Design review of an antibody Fv against proteinase inhibitor I13

The Fv covered a surface of proteinase inhibitor I13, from flowering plants, made mostly of loops, where acidic side chains and exposed backbone lay among small hydrophobic patches. Every structure and binding outcome here came from prediction, not measurement.

Target sequence: MADQCEGKDSWPELLGAQGTVAKETIESENSLVKAEIVLEGTIVPINIRRQCDRVRVWVDTDGIVTRVPTIG

Starting Fv: VH: EVQLVQSGAEVKKPGESLKISCKGSGYDFSESGIGWVRQMPGKGLEWMGIIYLYIDVIRYSPSFQGQVTISADKSITTAYLQWSSLKASDTAMYYCARSMRLIGRIGADLWGQGTLVTVSS VL: DIVMTQTPLSSPVTLGQPASISCRSSQSLFIEVLGNRLSWLQQRPGQPPRLLIYEASKRASGVPDRFSGSGAGTDFTLKISRVEAEDVGVYYCMQNFEKPITFGGGTKVEIK

The predicted pose of the binder on its target:
């Protein structure tokens, strides 16, 4: 199997947080990732491989995190 | 028809408990959040908090944290706002408002008719 | 907390004439993916609030096109191009950039 991603890779504690706060927290706790806010219902590409430098932060129209943020 | 219907007006004395309700109908209640807004007589709007039913999270305004309890019963599509001990300063109109999880629609797009709470000796 | 400052407090207008309401936030309300997190609400006498404008400039369903919103960042404007009798009420701006959600102090629109 190709990759293990370095550092913290999941943030269950951020479910229900403000998305902008979640982005700041994720990037501060793992400096190797970029957190990307994504609005629920946005169609995103299916990954063939896990991307270790990205965390998607899914939010509703209130800007509240709706899925546990994870690396990929 | 899509609506939020709140419980009727209340007249209470200081120290009494109260639980008011907001029933959603005509849409998928469990894919929504229900927020609560206070309007004191002759004053503006104050956000009290919200329950997000699709992730089971409650967020309170710091001004109301510990002062009220927000809850819901999904089986009867009803959200609640409750006080354990009312004060005269709780006299106000209380509104519930909906926000939906899914894209393209906006928070607070649907409001209940309001519940007037009067607390006096 | 984000402070929302509305002006004027009262806007008496002649029927059929325009009205303009200003809202200023203590910090930018822009979020890259979500846009400007500013809404305008209308509260007619004796009625609950009603959403007029979201994302600073988008009209909610059923809102007449005489209502328009503009602005970005910290400065926002609601305009009514031609005030009608049914437009009497109090208008609030509302930010949904962060919790707690906060409102402007309100602007009363009335016919003079």
């Amino acid at each position: 199997m190709a990759d293990q991603c370095e550092g913290k890779d999941s943030w269950p504690e951020l479910l229900g947080a403000q998305g902008t706060v979640a982005k700041e927290t994720i990037e501060s706790e793992n400096s190797l990732v970029k957190a990307e806010i994504v609005l629920e219902g946005t169609i995103v590409p299916i990954n063939i491989r896990r991307q270790c430098d990205r965390v998607r932060v899914w939010v509703d129209t209130d800007g509240i995190v709706t899925r546990v943020p994870t690396i990929g | 028809e899509v609506q939020l219907v709140q419980s009727g007006a209340e007249v209470k004395k200081p120290g009494e408990s109260l639980k008011i309700s907001c029933k959603g109908s005509g849409y998928d209640f469990s894919e929504s959040g229900i927020g609560w807004v206070r309007q004191m007589p002759g004053k503006g709007l104050e956000w009290m908090g919200i329950i997000y039913l699709y992730i089971d999270v409650i967020r309170y305004s710091p001004s109301f944290q510990g002062q009220v309890t927000i809850s819901a019963d999904k089986s009867i599509t009803t959200a609640y706002l409750q006080w354990s001990s009312l004060k005269a300063s709780d006299t106000a109109m209380y509104y519930c408002a909906r926000s939906m999880r899914l894209i393209g629609r906006i928070g607070a797009d649907l409001w209940g008719q309001g519940t007037l709470v009067t607390v006096s000796s | 907390d984000i402070v929302m400052t509305q002006t004027p407090l009262s806007s008496p207008v002649t029927l059929g004439q325009p009205a303009s309401i200003s809202c200023r936030s203590s910090q930018s309300l822009f979020i890259e993916v979500l846009g400007n997190r500013l809404s305008w609400l209308q509260q007619r006498p004796g009625q609950p609030p009603r959403l007029l404008i979201y994302e600073a400039s988008k009209r909610a369903s059923g809102v007449p096109d005489r209502f328009s919103g503009s602005g970005a960042g910290t400065d926002f404007t609601l305009k009514i191009s031609r005030v009608e009798a049914e437009d009497v009420g109090v208008y609030y701006c509302m930010q949904n950039f962060e919790k707690p959600i906060t409102f402007g102090g309100g602007t009363k629109v009335e016919i003079k």

Numbering runs sequentially along each chain. At the start, heavy Y52 and Y54 and light R37, N96 and K99 hydrogen-bonded to the target's D60–D62 loop. Heavy R101 and I103 covered target L39–G41, while heavy I55, V57 and R59 met target L15 and G16.

Step 1 made heavy Y52R/L102S with light K99P, and the variant's predicted binding outperformed that of the starting Fv. Heavy Y52 had hydrogen-bonded to target D62, whereas arginine formed salt bridges with both D60 and D62 and still lay against I64. Light P99 traded the lysine's bonds to target D62 for contact with Q18 and I64, and heavy S102 only grazed the target. A positive charge between two carboxylates plausibly helped, though it was not tested alone. This variant became the current lead.

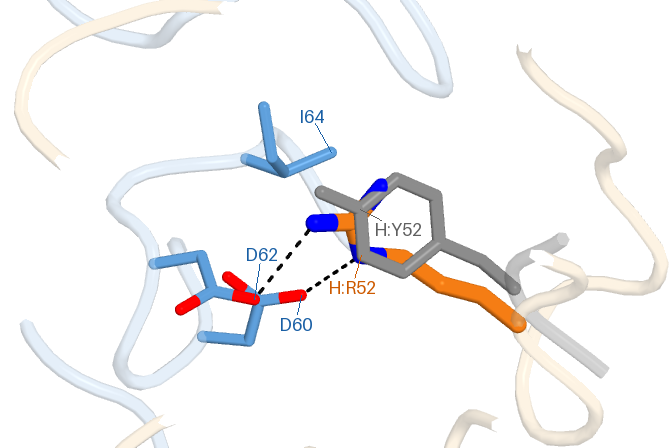
Heavy Y52R beside target D60, D62 and I64, with the old side chain gray, the new one orange and target residues blue. The close-ups each come from a single predicted structure, whose polar contacts are dashed; the discussion ignores those that don't recur across predictions.

Step 2, heavy A108S with light I101Y, improved predicted affinity. Neither original residue had held a steady contact, and heavy S108 made none either, but light Y101 reached target D62. The larger ring may have filled space beside the acidic loop, although an indirect effect of the serine remained possible. Both mutations were kept.

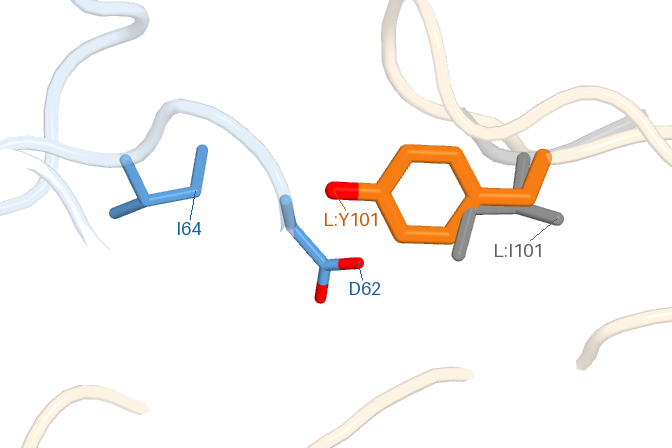
Light I101Y with target D62 and I64.

In step 3, the heavy V57Y/G104P variant was predicted to bind far less tightly than the current lead. Heavy Y57 gained contact with target G16, and heavy position 104 stayed off the target, but neighboring heavy I103 lost its backbone hydrogen bond with target E40. In this combination, CDR-H3 may have shifted unfavorably. The pair was set aside.

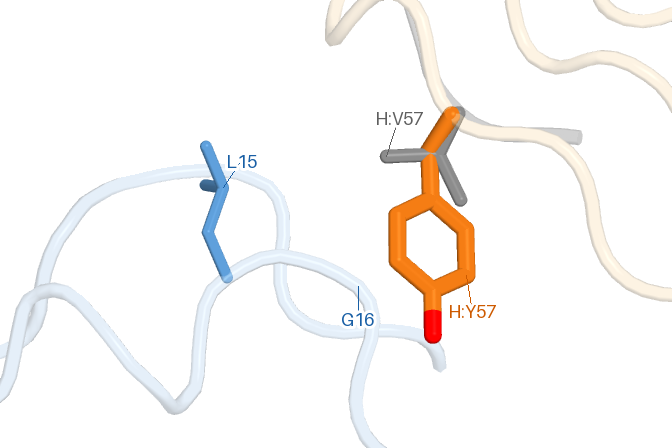
Heavy V57Y with target L15 and G16.

Step 4 made heavy G33S/V57Y/I106P, whose computed binding paralleled that of the current lead. Unlike the valine, heavy Y57 rested against target L15 and G16 and hydrogen-bonded to the L15 backbone. Heavy S33 and P106 made no steady contact, and the heavy M100 backbone lost its bond to target T61. Gain and loss may have cancelled, and the current lead stood.

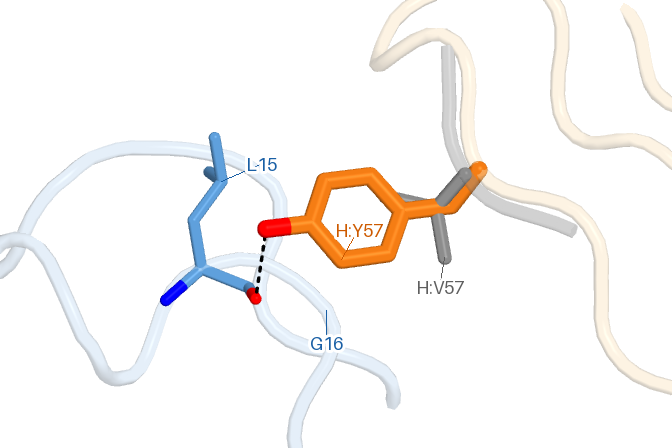
Heavy V57Y beside target L15 and G16.

Step 5, heavy Y54M with light F97H, weakened predicted affinity. Heavy Y54 had hydrogen-bonded to target D60 and lain against D60 and T66; methionine, lacking both ring and hydroxyl, kept none of this. Light H97 gained a backbone hydrogen bond to target Q18, but the bond between heavy I103 and target E40 disappeared. The losses apparently mattered more, and neither mutation was kept.

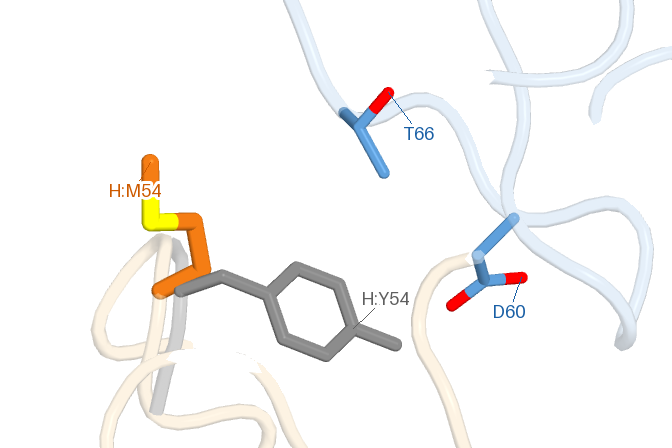
Heavy Y54M with target D60 and T66.

In step 6, heavy R52K/R101S with light F97L was expected to bind much less tightly than the current lead. Heavy K52 preserved the salt bridges to target D60 and D62, but the short, neutral heavy S101 gave up the one to target E40. Heavy Y54 also left target T66. New contacts, including a backbone bond from light L97 to target Q18, did not compensate. The lost charge pair was a likely cause, though not isolated, and the variant was dropped.

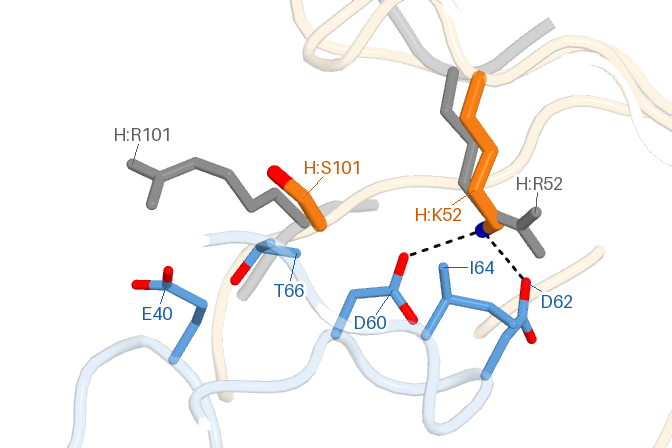
Heavy R52K/R101S with target E40, D60, D62, I64 and T66.

Step 7 combined heavy Y54K/S102A with light Y101L, and modelled binding fell far short of the current lead's. The complex could not be placed reliably, so the new contacts were unknown. The replaced residues had touched target D60, T66, E40 and D62, and removing both tyrosines may have left the acidic loop poorly supported. Nothing was carried forward.

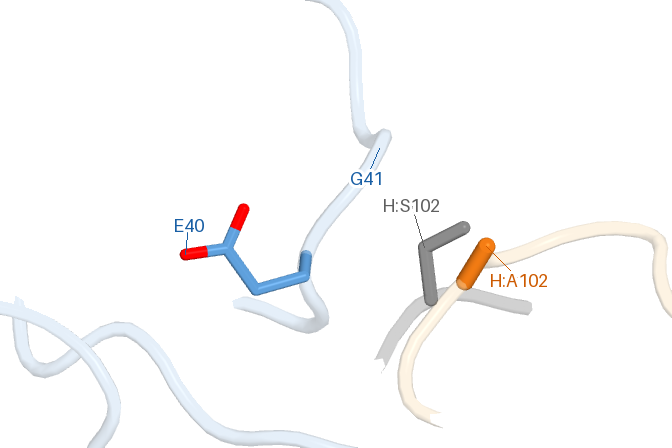
Heavy S102A with target E40 and G41.

Step 8, heavy Y54L/R101Y with light E98H, sharply weakened predicted affinity. Again no dependable binding arrangement emerged. Leucine could not supply the hydrogen bond from heavy Y54 to target D60, nor tyrosine the charge that heavy R101 offered target E40. These seemed likelier causes than replacing light E98, which had only brushed target Q18. The current lead was retained.

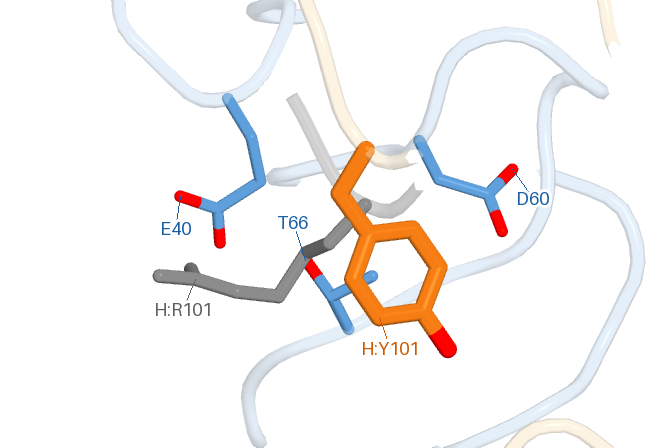
Heavy R101Y with target E40, D60 and T66.

In step 9, heavy R59M with light P99H was predicted to bind less tightly than the current lead. Heavy R59 had hydrogen-bonded to the backbone of target G16, which methionine, having no side-chain donor, merely skimmed. Light H99 exchanged the proline's contact with target Q18 for a glancing one with I64. Either loss could have counted, and both mutations were discarded.

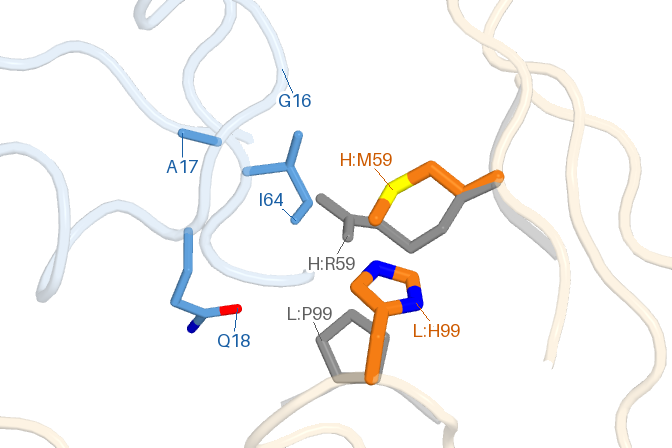
Heavy R59M and light P99H with target G16, A17, Q18 and I64.

Step 10 made heavy Y54K/R101Y/S102R, whose computed binding greatly underperformed the current lead's. The model was too uncertain to show contacts. The original residues had engaged target D60, T66 and E40, and placing positive charges at other positions apparently could not stand in for them, even on an acidic surface. The variant was not adopted.

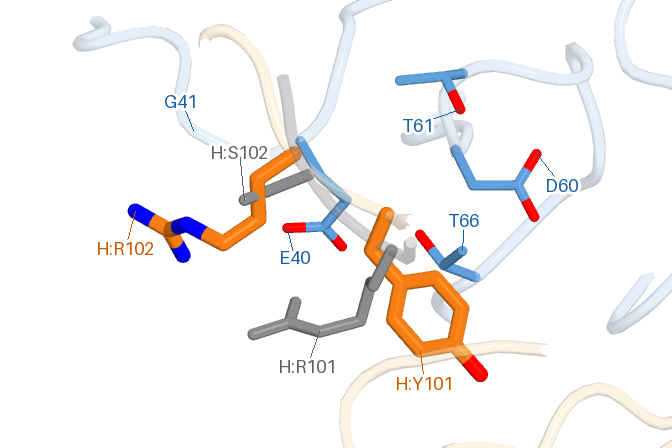
Heavy R101Y/S102R with target E40, G41, D60, T61 and T66.

Step 11, heavy I55V/M100H/I103L, greatly reduced expected affinity. Heavy V55 still met target L15 and T66, and heavy H100 kept the backbone bond to target T61. Heavy L103, however, lost the isoleucine's contact with target L39 and its backbone bond with E40, while light P99 left target Q18. Isoleucine's branching near the backbone may have helped position CDR-H3. The current lead stood.

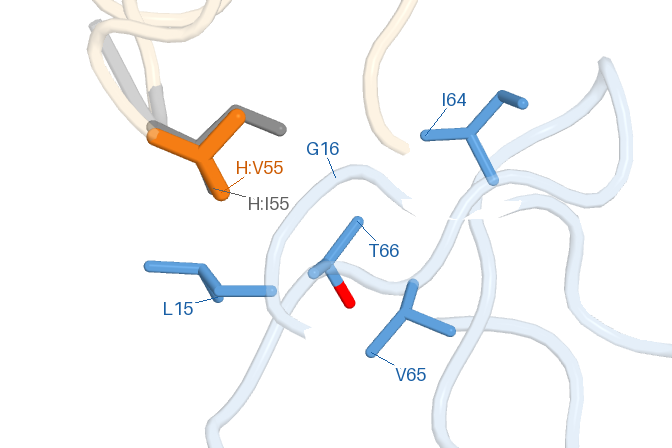
Heavy I55V with target L15, G16, I64, V65 and T66.

In step 12, the heavy G33S/G104P/I106P variant was predicted to bind more tightly than the current lead. None of these positions held a steady target contact before or after, and heavy M100 lost its bond to target T61 while light L34 left target V59, so contacts did not explain the gain. The prolines may together have stiffened CDR-H3 in a suitable shape. Each mutation had appeared without benefit alongside heavy V57Y, suggesting that context mattered. All three were carried forward.

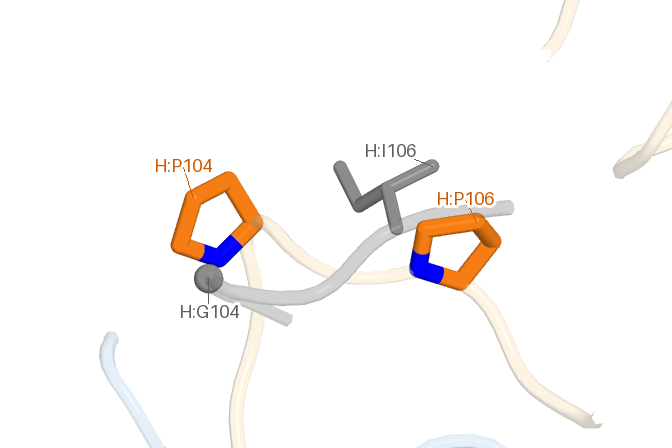
Heavy G104P/I106P, with no target residue near enough to draw.

Step 13 paired heavy S102L with light V33N, and predicted binding underperformed the current lead's. Heavy L102 touched target E40 as serine had. Light V33 had grazed target I37 and L39, whereas asparagine hydrogen-bonded to the I37 backbone. Light L34 and F97 gained contacts, but light P99 lost target Q18. The contacts gave no clear cause, though leucine may suit an acidic neighbor less well than serine. Neither mutation was kept.

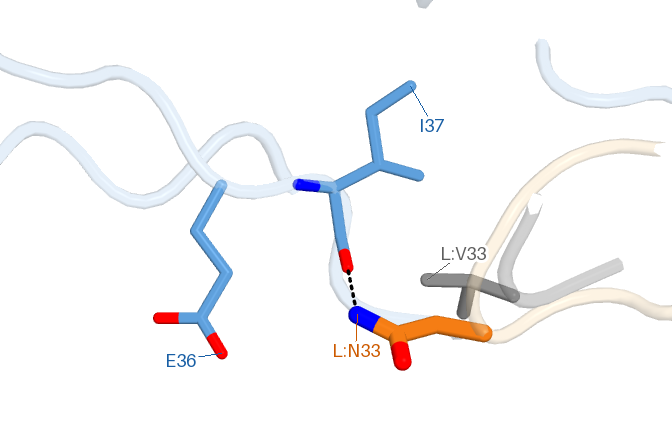
Light V33N with target E36 and I37.

Step 14, heavy R52Y with light V33N, lowered modelled affinity. The restored tyrosine still lay against target I64 but could not form the salt bridges to D60 and D62. Light N33 again bonded to target I37, and light P99 again left target Q18. This fitted a preference for positive charge at heavy 52, although light V33N could have contributed to both this decline and the previous one. The variant was set aside.

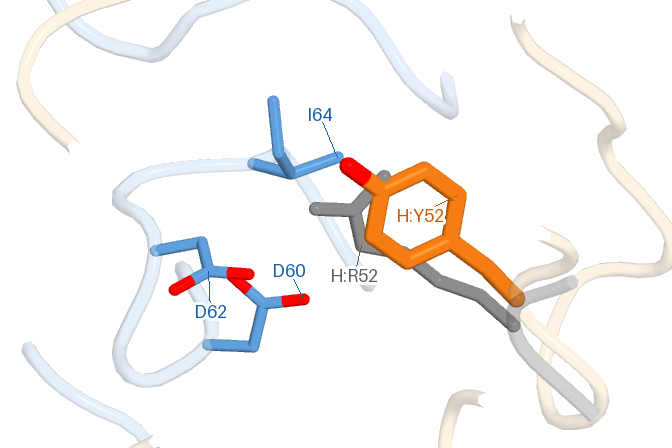
Heavy R52Y with target D60, D62 and I64.

In step 15, heavy M100R/S102L with light N96H was computed to bind far less tightly than the current lead. Light N96 had hydrogen-bonded to target D62 and the T61 backbone, while the bulkier histidine made only faint contact with D62. Contacts at heavy 100 and 102 were unchanged, but heavy I103 lost its hold on target E40 and G41. Loosening both target loops probably explained the drop, and the mutations were not kept.

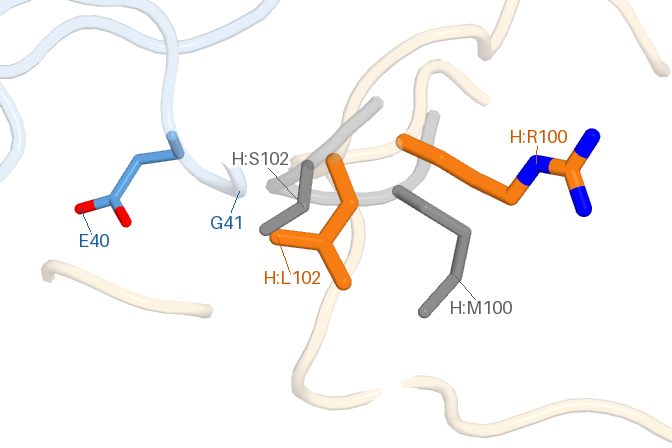
Heavy M100R/S102L with target E40 and G41.

The best design was that of step 12, predicted to bind far better than the start and with a confidently modelled interface. It carried heavy G33S/Y52R/L102S/G104P/I106P/A108S and light K99P/I101Y.

Final Fv: VH: EVQLVQSGAEVKKPGESLKISCKGSGYDFSESSIGWVRQMPGKGLEWMGIIRLYIDVIRYSPSFQGQVTISADKSITTAYLQWSSLKASDTAMYYCARSMRSIPRPGSDLWGQGTLVTVSS VL: DIVMTQTPLSSPVTLGQPASISCRSSQSLFIEVLGNRLSWLQQRPGQPPRLLIYEASKRASGVPDRFSGSGAGTDFTLKISRVEAEDVGVYYCMQNFEPPYTFGGGTKVEIK

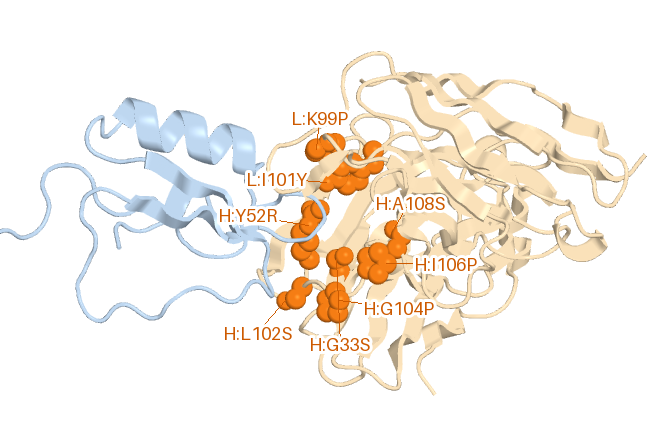
The final complex, with the target pale blue, the binder pale orange and side chains that differ from the start as orange spheres.

The predictions favored a binder that held both acidic loops. Around target D60–D62, that meant a positive side chain at heavy 52, tyrosines at heavy 54 and light 101, and a compact hydrogen-bonding amide at light 96. Around target L39–G41, it meant arginine at heavy 101, a small polar residue at heavy 102 and isoleucine at heavy 103, with its backbone paired to target E40. Heavy P104 and P106 were favored together with heavy S33, and heavy R59 and light P99 covered target G16 and Q18. The predictions disfavored every variant that replaced heavy Y54 or R101 or broke the backbone bond to target E40, although these always carried other mutations too. New contacts at the rim did not make up for losses on the acidic loops.